The target is a DUF1499 domain-containing protein from Acetobacteraceae. The site is a stretch of β-strands with neighboring loops, and the binder is a 123-residue nanobody. Every structure here is a computed model of the pair, and every binding outcome is a prediction drawn from such models, with nothing measured.

Target sequence: MLARRDVLRRGMPVLVALGGGIGLGACRAQPIYQSTGAQFPGRGNLAEREAQIRRAAASQGGWHLQSIRPGLLRGTNTWRSHQMTVDIAFDVRGFSITYVNSVNLDYSGGQIHSAYNDRVRALESAILRGA

Starting nanobody: QVQLVESGGALVQPGGSLRLSCAASGFTFRFFNMRWYRQAPGKEREWVAGIRILDGSTSYEDSVKGRFTISRDDARNTVYLQMNSLKPEDTAVYYCAAASAGYDLSSDDPLYWGQGTQVTVSS

In silico complex, binder last:
């Protein structure tokens, strides 16, 4: 069978869209943001770090966090027709937030709707503030 | 900037051994799973092995089980692939990759890729 790897490189996100979507959100694709490791402020044990993350997520609204194992939370945030799922890995010193899955955020070829990036950056900032 | 830099590729004879290294930087190593992929000429890139850095669990593609071992050195942010009993069909460019900690060790696209190192197994 022929290689199908090129589908994403057709550069159409959207195929469609020649701009005809007329700015219905389709034109907000950006390189996906990953929080690849940040340090918690202050000191804390693992349970306190999990609580910090859960409080930060609660302050941003829309997040549901599931413990997958100690030091790993999976978060899902849903708004309108969109959904994002991230993994939050952490220990006593730091954390990361990385992409798992999304619905209606146009994830393709390392690009994603800016609303995903906005929410990851907001969550990251909330955690760093010590919420 | 995330960087993954592979090294150690070489020409070896069938039955030989080789160890590849992947030095990682720009991200907190323990929060990712690390993987090796390979791509032979004219073929699609295929997964070879993975390790979850946080707990050390590993998984291997069937054709390399018992011959290849993935490991890591957390102090140096480095992942290794020890390749024993090499066969001509192991000839490929080997790529290091980093994926989300929550993915299993073989599925879903990695987040970051290295540039690759050539392994050639030939008489």
């Amino acid at each position: 069978m022929l290689a199908r790897r090129d589908v994403l490189r057709r550069g159409m996100p959207v195929l469609v869209a020649l701009g005809g979507g007329i700015g219905l959100g389709a034109c907000r694709a950006q390189p996906i943001y990953q929080s690849t490791g940040a340090q918690f402020p202050g000191r804390g044990n693992l349970a306190e770090r999990e609580a910090q993350i859960r409080r930060a997520a609660a302050s941003q609204g829309g997040w549901h966090l599931q413990s997958i194992r100690p030091g790993l939370l999976r978060g899902t945030n849903t708004w309108r027709s969109h959904q994002m799922t991230v993994d939050i890995a952490f220990d006593v010193r730091g954390f990361s937030i990385t992409y798992v899955n999304s619905v209606n955020l146009d994830y393709s070829g390392g690009q994603i709707h800016s609303a995903y990036n906005d929410r990851v950056r907001a969550l990251e900032s909330a955690i760093l503030r010590g919420a | 900037q995330v960087q993954l830099v592979e090294s150690g590729g070489a020409l070896v004879q069938p039955g030989g051994s080789l160890r590849l290294s992947c030095a990682a930087s720009g991200f907190t190593f323990r929060f990712f799973n690390m993987r090796w992929y390979r791509q032979a000429p004219g073929k699609e890139r295929e997964w070879v092995a993975g390790i979850r850095i946080l707990d050390g669990s590993t998984s291997y593609e069937d054709s390399v089980k018992g011959r290849f071992t993935i490991s890591r050195d957390d102090a140096r942010n480095t992942v290794y692939l020890q390749m024993n009993s090499l066969k001509p069909e192991d000839t490929a460019v080997y790529y290091c990759a980093a994926a989300s900690a929550g993915y299993d060790l073989s599925s879903d696209d990695p987040l970051y890729w290295g540039q690759g190192t050539q392994v050639t197994v030939s008489s």

Numbering runs sequentially along each chain and follows no antibody scheme. The target's strands supply Arg69, Leu72, Arg74 and most of the segment from Asp87 to Val100, while its loops supply Gln34, Thr36, Gly37 and Arg93. Each design makes one substitution in the running best, initially the starting nanobody, and is compared with it.

Arg30Tyr changes a CDR1 arginine that lies against target Asp91 and forms a salt bridge with it. Predicted binding is much weaker, and the model cannot place the nanobody with confidence. A neutral ring cannot pair charges with a carboxylate, so the lost salt bridge is the likely cause.

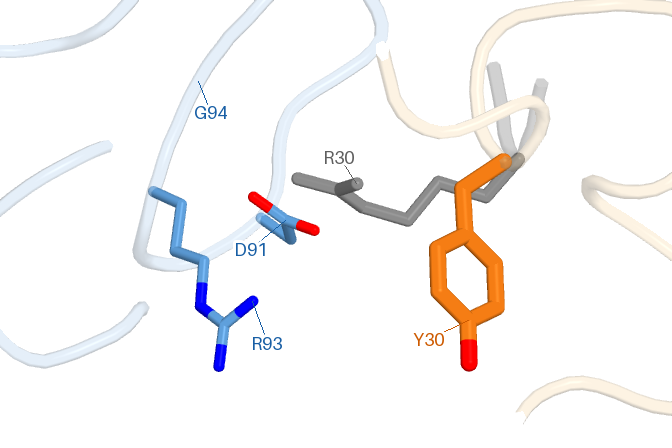
Arg30Tyr, with the old side chain in gray, the new one in orange, and target Asp91, Arg93 and Gly94 in blue. Here and below, any dashes link polar atoms that lie close in one sampled model; the text follows the consensus of the predictions, so the two can differ.

Phe31Tyr adds a hydroxyl to a CDR1 ring that rests on target Ala89, Phe90, Asp91, Gly94, Phe95 and Ser96. The design is about level by the score, so Phe31 stays. Tyrosine keeps that packing, reaches target Gly37, and hydrogen-bonds to Asp91 and the Gly94 backbone. Elsewhere, binder Arg52 comes against target Arg69, and binder Tyr112 leaves target Gln34. The new hydrogen bonds may only repay the cost of taking the hydroxyl out of water.

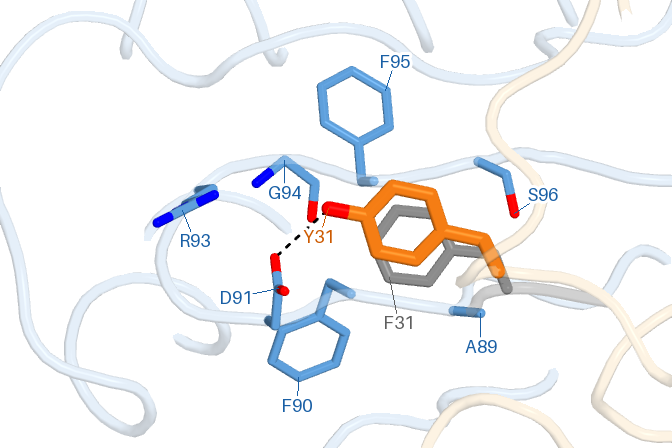
Phe31Tyr beside target Ala89, Phe90, Asp91, Gly94, Phe95 and Ser96.

Leu54Gly removes a CDR2 side chain that has no consistent contact with the target. This is predicted to improve binding, and the design becomes the running best. Glycine makes no consistent contact either, so the contacts do not explain the gain. Its greater backbone freedom might suit the loop.

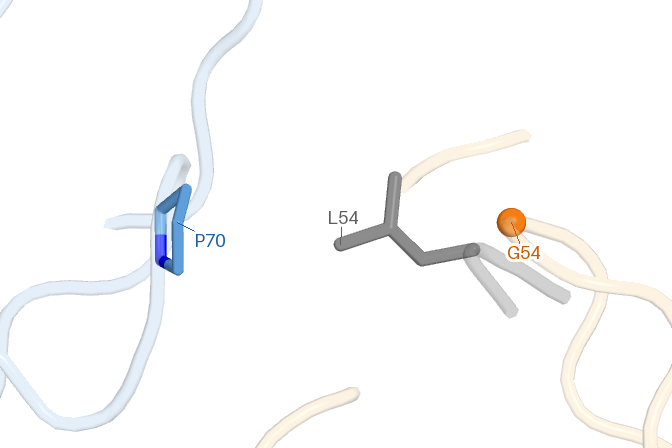
Leu54Gly, shown with target Pro70.

Phe31Trp enlarges the ring that sits on the target's Ala89 to Asp91 and Gly94 to Ser96 segments. The result is far inferior by the score, with no reliable binding geometry. Since tyrosine is tolerated, the patch probably has room for a single ring but not for the wider indole.

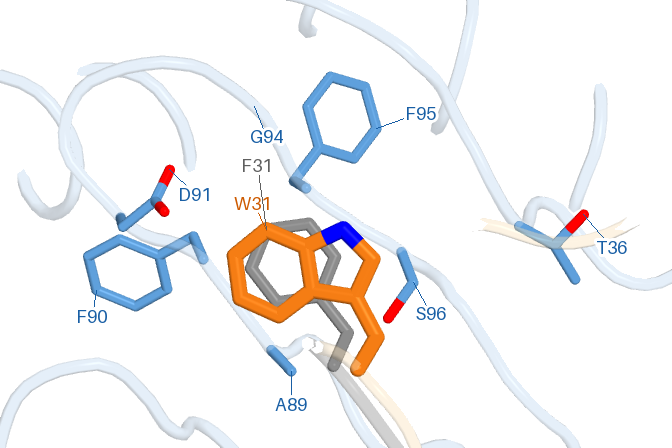
Phe31Trp with target Thr36, Ala89 to Asp91, and Gly94 to Ser96.

In CDR3, Leu111Gln puts an amide in place of a leucine that leans on target Thr98. The substitution is predicted to impair binding severely, and the nanobody's placement becomes uncertain. Threonine offers a methyl group for nonpolar packing, which leucine presumably covers better than a polar side chain that needs hydrogen-bond partners.

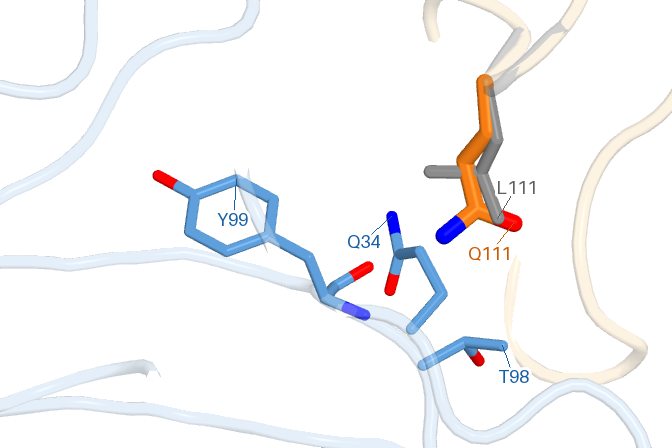
Leu111Gln laid onto the earlier design's pose, with target Gln34, Thr98 and Tyr99.

Thr28Tyr alters a CDR1 residue that hydrogen-bonds to the backbone of target Thr36 through both its main chain and its side chain. Predicted binding is weaker. Tyrosine retains only the main-chain bond of that pair, but it contacts target Gly37, Ala38 and Gly94 and hydrogen-bonds to Gln39 and the Ala38 backbone. Binder Arg30 also ceases to sit near the like charge of target Arg93. These apparent gains leave the outcome hard to explain, though a small β-branched residue may better support the backbone pairing.

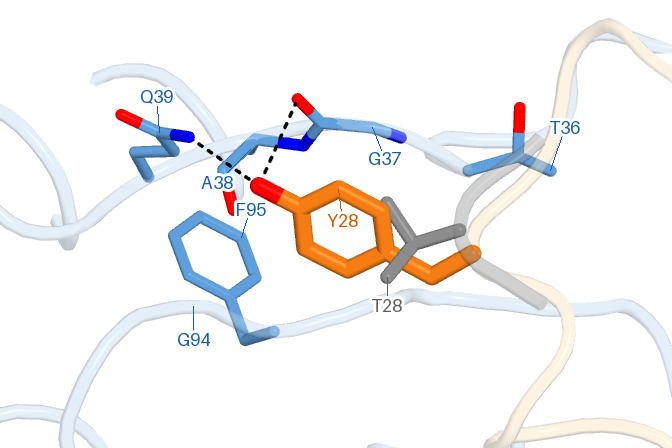
Thr28Tyr alongside target Thr36 to Gln39, Gly94 and Phe95.

Gly102Glu gives a side chain to a CDR3 glycine whose backbone hydrogen-bonds to target Asp87. By the score this design is far inferior, and no dependable complex emerges. A side chain probably crowds a spot where the loop approaches closely, and a negative charge near Asp87 could add repulsion.

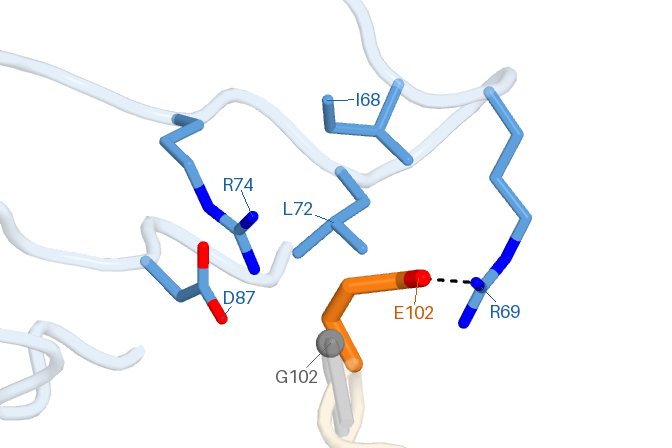
Gly102Glu among target Ile68, Arg69, Leu72, Arg74 and Asp87.

Tyr112Trp swaps aromatics at the end of CDR3, where the tyrosine of the running best touches target Gln34. Predicted binding is stronger, and Trp112 is carried forward with Gly54. The indole lies against both Gln34 and Thr36, suggesting that its broader face spans this target loop better.

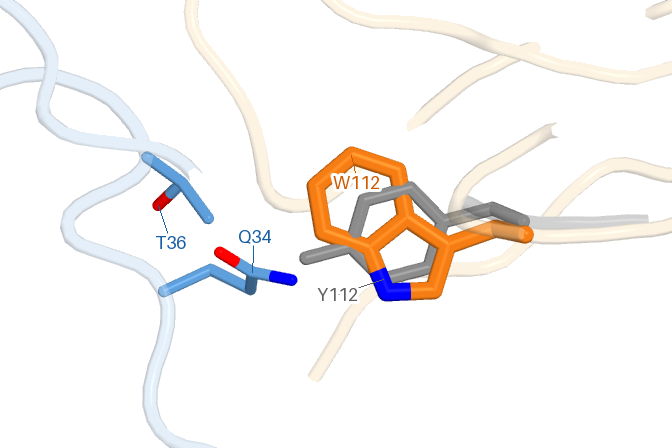
Tyr112Trp next to target Gln34 and Thr36.

Arg52Lys changes a CDR2 arginine that sits near another positive residue, target Arg69. Predicted binding is essentially unchanged, and Arg52 is kept. Lysine puts the same charge near Arg69, so any repulsion presumably persists.

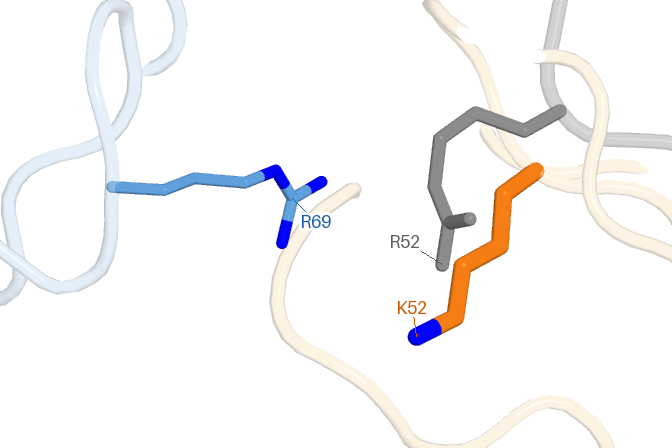
Arg52Lys opposite target Arg69.

Trp112Asn replaces the indole covering target Gln34 and Thr36 with a short amide. This is predicted to impair binding greatly. Asparagine holds no lasting contact with the target, and the nanobody shifts position. The side chain seems too short to reach the loop that the ring rests on.

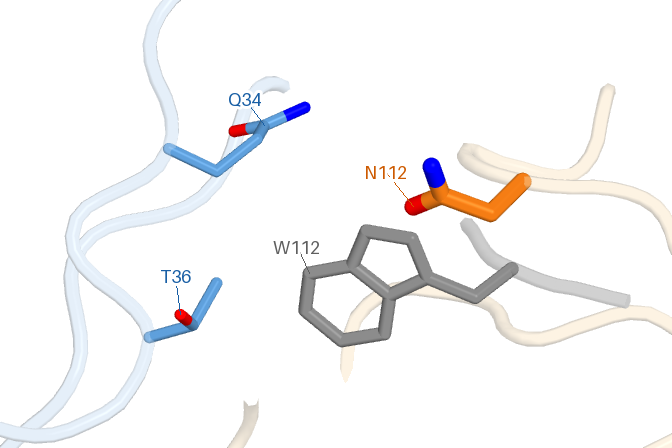
Trp112Asn with target Gln34 and Thr36.

Phe31Asn puts that same amide in place of the ring lying across target Ala89 to Asp91 and Gly94 to Ser96. Predicted binding is far weaker, and the model finds no convincing arrangement. Asparagine likely offers too little nonpolar surface. Taken with tyrosine and tryptophan, it points to a patch sized for one six-membered ring.

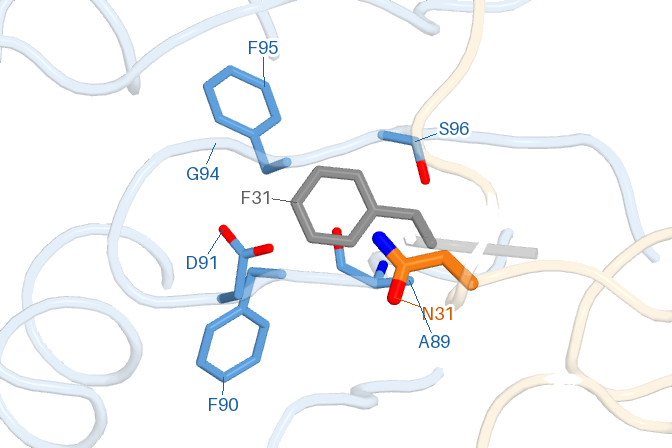
Phe31Asn beside target Ala89 to Asp91 and Gly94 to Ser96.

Trp112Ser trades the ring on target Gln34 and Thr36 for a small hydroxyl side chain. The design is inferior by the score. Like asparagine, serine makes no persistent target contact, which supports a need for aromatic packing here. The contacts do not show why it costs less than asparagine.

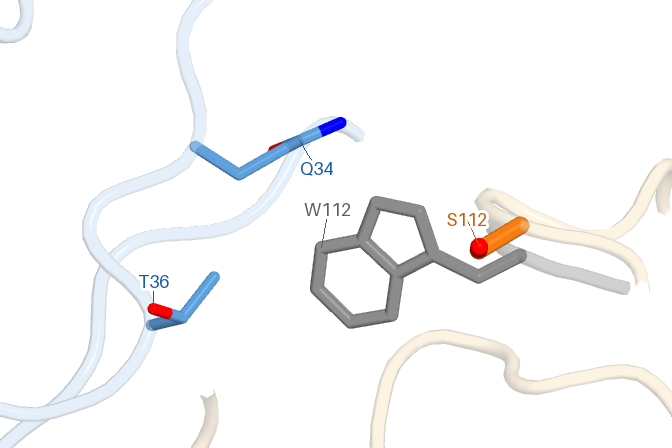
Trp112Ser, shown with target Gln34 and Thr36.

Phe32Tyr adds a hydroxyl to the CDR1 ring that contacts target Thr36, Ser96 and Thr98. Predicted binding is weaker. Tyrosine keeps only the Thr98 contact, while binder Ala101 picks up one with target Leu72. Making room for the hydroxyl may move the ring off its other partners, so a swap tolerated at position 31 does not transfer to its neighbor.

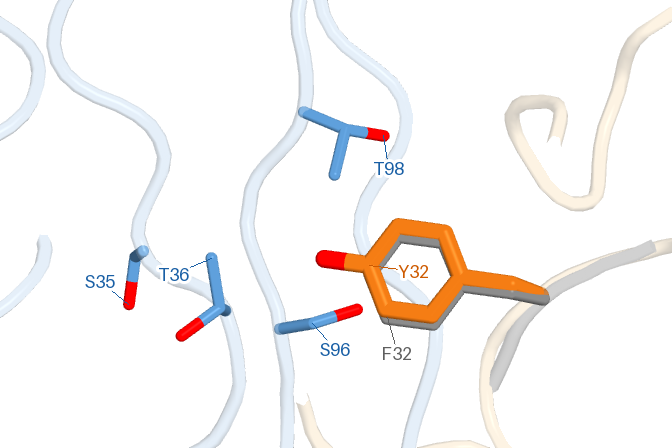
Phe32Tyr among target Ser35, Thr36, Ser96 and Thr98.

Asn33Ile makes a polar CDR1 residue hydrophobic, at a position with no regular target contact. The design is superior by the score, and Ile33 joins Gly54 and Trp112 in the running best. Isoleucine has no regular contact either, and binder Gly102 loses its backbone hydrogen bond to target Asp87, so the contacts do not account for the gain. Better packing within the nanobody is one possibility.

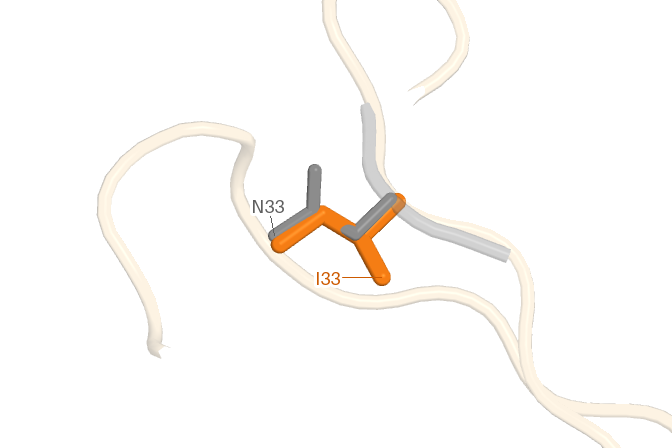
Asn33Ile, with no target residue near enough to draw.

Gly26Ala adds a methyl group to a CDR1 residue whose backbone hydrogen-bonds to target Thr36. It is predicted to impair binding. The hydrogen bond survives, leaving no explanation in the contacts. Glycine may allow a backbone conformation here that is strained for alanine.

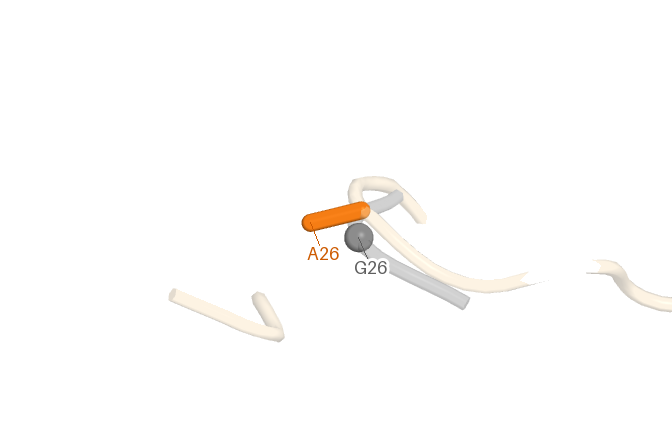
Gly26Ala, with the old binder laid onto the new pose and no target residue near enough to draw.

Phe27Tyr modifies the next CDR1 residue, whose ring also meets target Thr36. This design is inferior by the score. Tyrosine still meets Thr36, so the cause is not evident at the interface. The hydroxyl may end up partly buried without a partner.

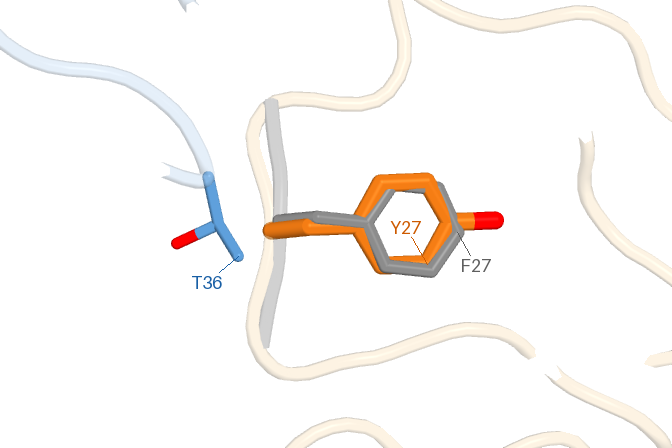
Phe27Tyr beside target Thr36.

Ser100Asn lengthens a CDR3 residue that hydrogen-bonds to target Asp87 and Thr98. Predicted binding is weaker. Asparagine keeps a bond to Thr98 and adds bonds to the backbone of target Thr98 and Tyr99, but it now merely rests against Asp87. The compact serine bridge between Asp87 and Thr98 appears to be worth more than these replacements.

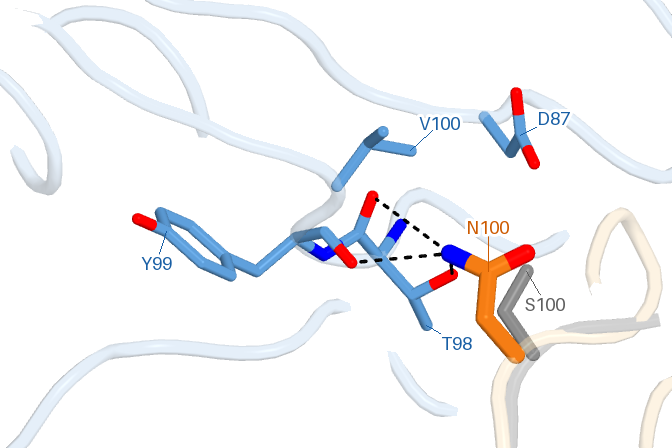
Ser100Asn with target Asp87, Thr98, Tyr99 and Val100.

Gly102Asn places a neutral side chain on the CDR3 glycine, whose backbone hydrogen-bonds to target Arg74 in the running best. The substitution is predicted to impair binding sharply. Asparagine contacts target Leu72 and Asp87 and hydrogen-bonds to the latter, but the Arg74 bond disappears, as does the bond from binder Ser100 to Asp87. With both glutamate and asparagine faring poorly, bulk or lost backbone freedom is a likelier cause than charge alone.

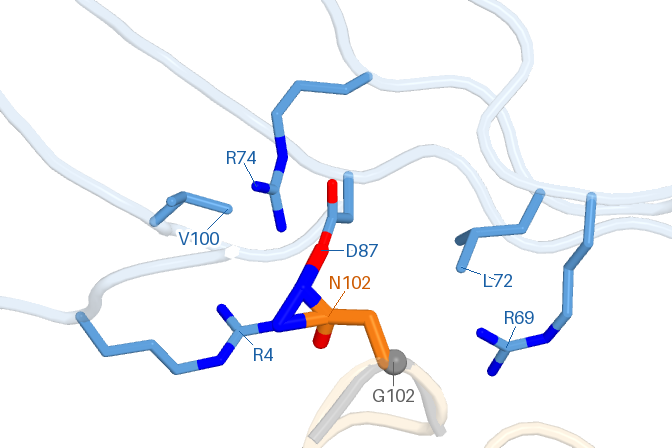
Gly102Asn, with the old binder laid onto the new pose, near target Arg69, Leu72, Arg74, Asp87 and Val100.

The best design overall is Leu54Gly + Tyr112Trp + Asn33Ile. Its predicted binding is much stronger than that of the starting nanobody, and its interface is modeled with confidence.

Final sequence: QVQLVESGGALVQPGGSLRLSCAASGFTFRFFIMRWYRQAPGKEREWVAGIRIGDGSTSYEDSVKGRFTISRDDARNTVYLQMNSLKPEDTAVYYCAAASAGYDLSSDDPLWWGQGTQVTVSS

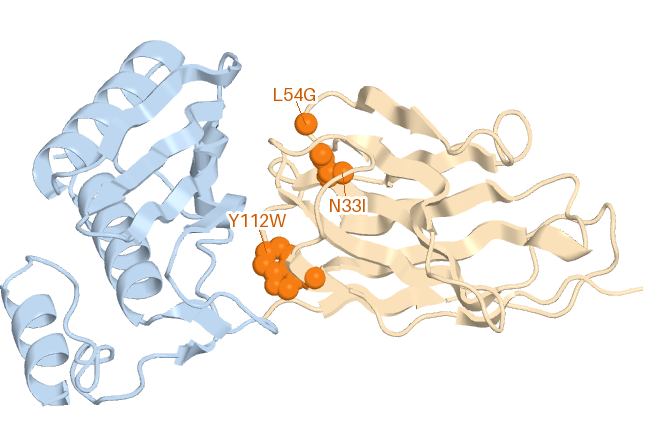
The whole final complex, with the target in pale blue, the binder in pale orange, and the side chains that differ from the start as orange spheres.

For this target, the predictions favor an interface carried by CDR1 and CDR3. In CDR1, they favor Gly26 and Thr28 for backbone hydrogen bonds to target Thr36, with Phe27 packed alongside, and Arg30 for a salt bridge to target Asp91. Binder position 31 needs a single aromatic ring, phenylalanine or tyrosine, across the target's strands. Position 32 does better with phenylalanine than tyrosine over target Ser96 and Thr98.

In CDR3, the predictions favor small residues by the charged part of the site: Ser100 bridges target Asp87 and Thr98, while the backbones of Ala101 and Gly102 bond to target Arg69 and Arg74, respectively. Binder Tyr103 engages target Tyr99 and Val100, although neither it nor Ala101 is varied here. Further along, the preference is for nonpolar Leu111 on target Thr98 and a broad aromatic, Trp112, on target Gln34 and Thr36. Binder Ile33 and Gly54 are favored without consistent target contact.

The predictions argue against giving up the Arg30 salt bridge, putting tryptophan or a small polar residue at 31, adding hydroxyls to the rings at 27 or 32, and adding side chains at 26 or 102. They also disfavor a polar residue at 111 and a small one at 112. Extra contacts alone are a poor guide, since larger residues at 28 and 100 touch more of the target yet give weaker predicted binding.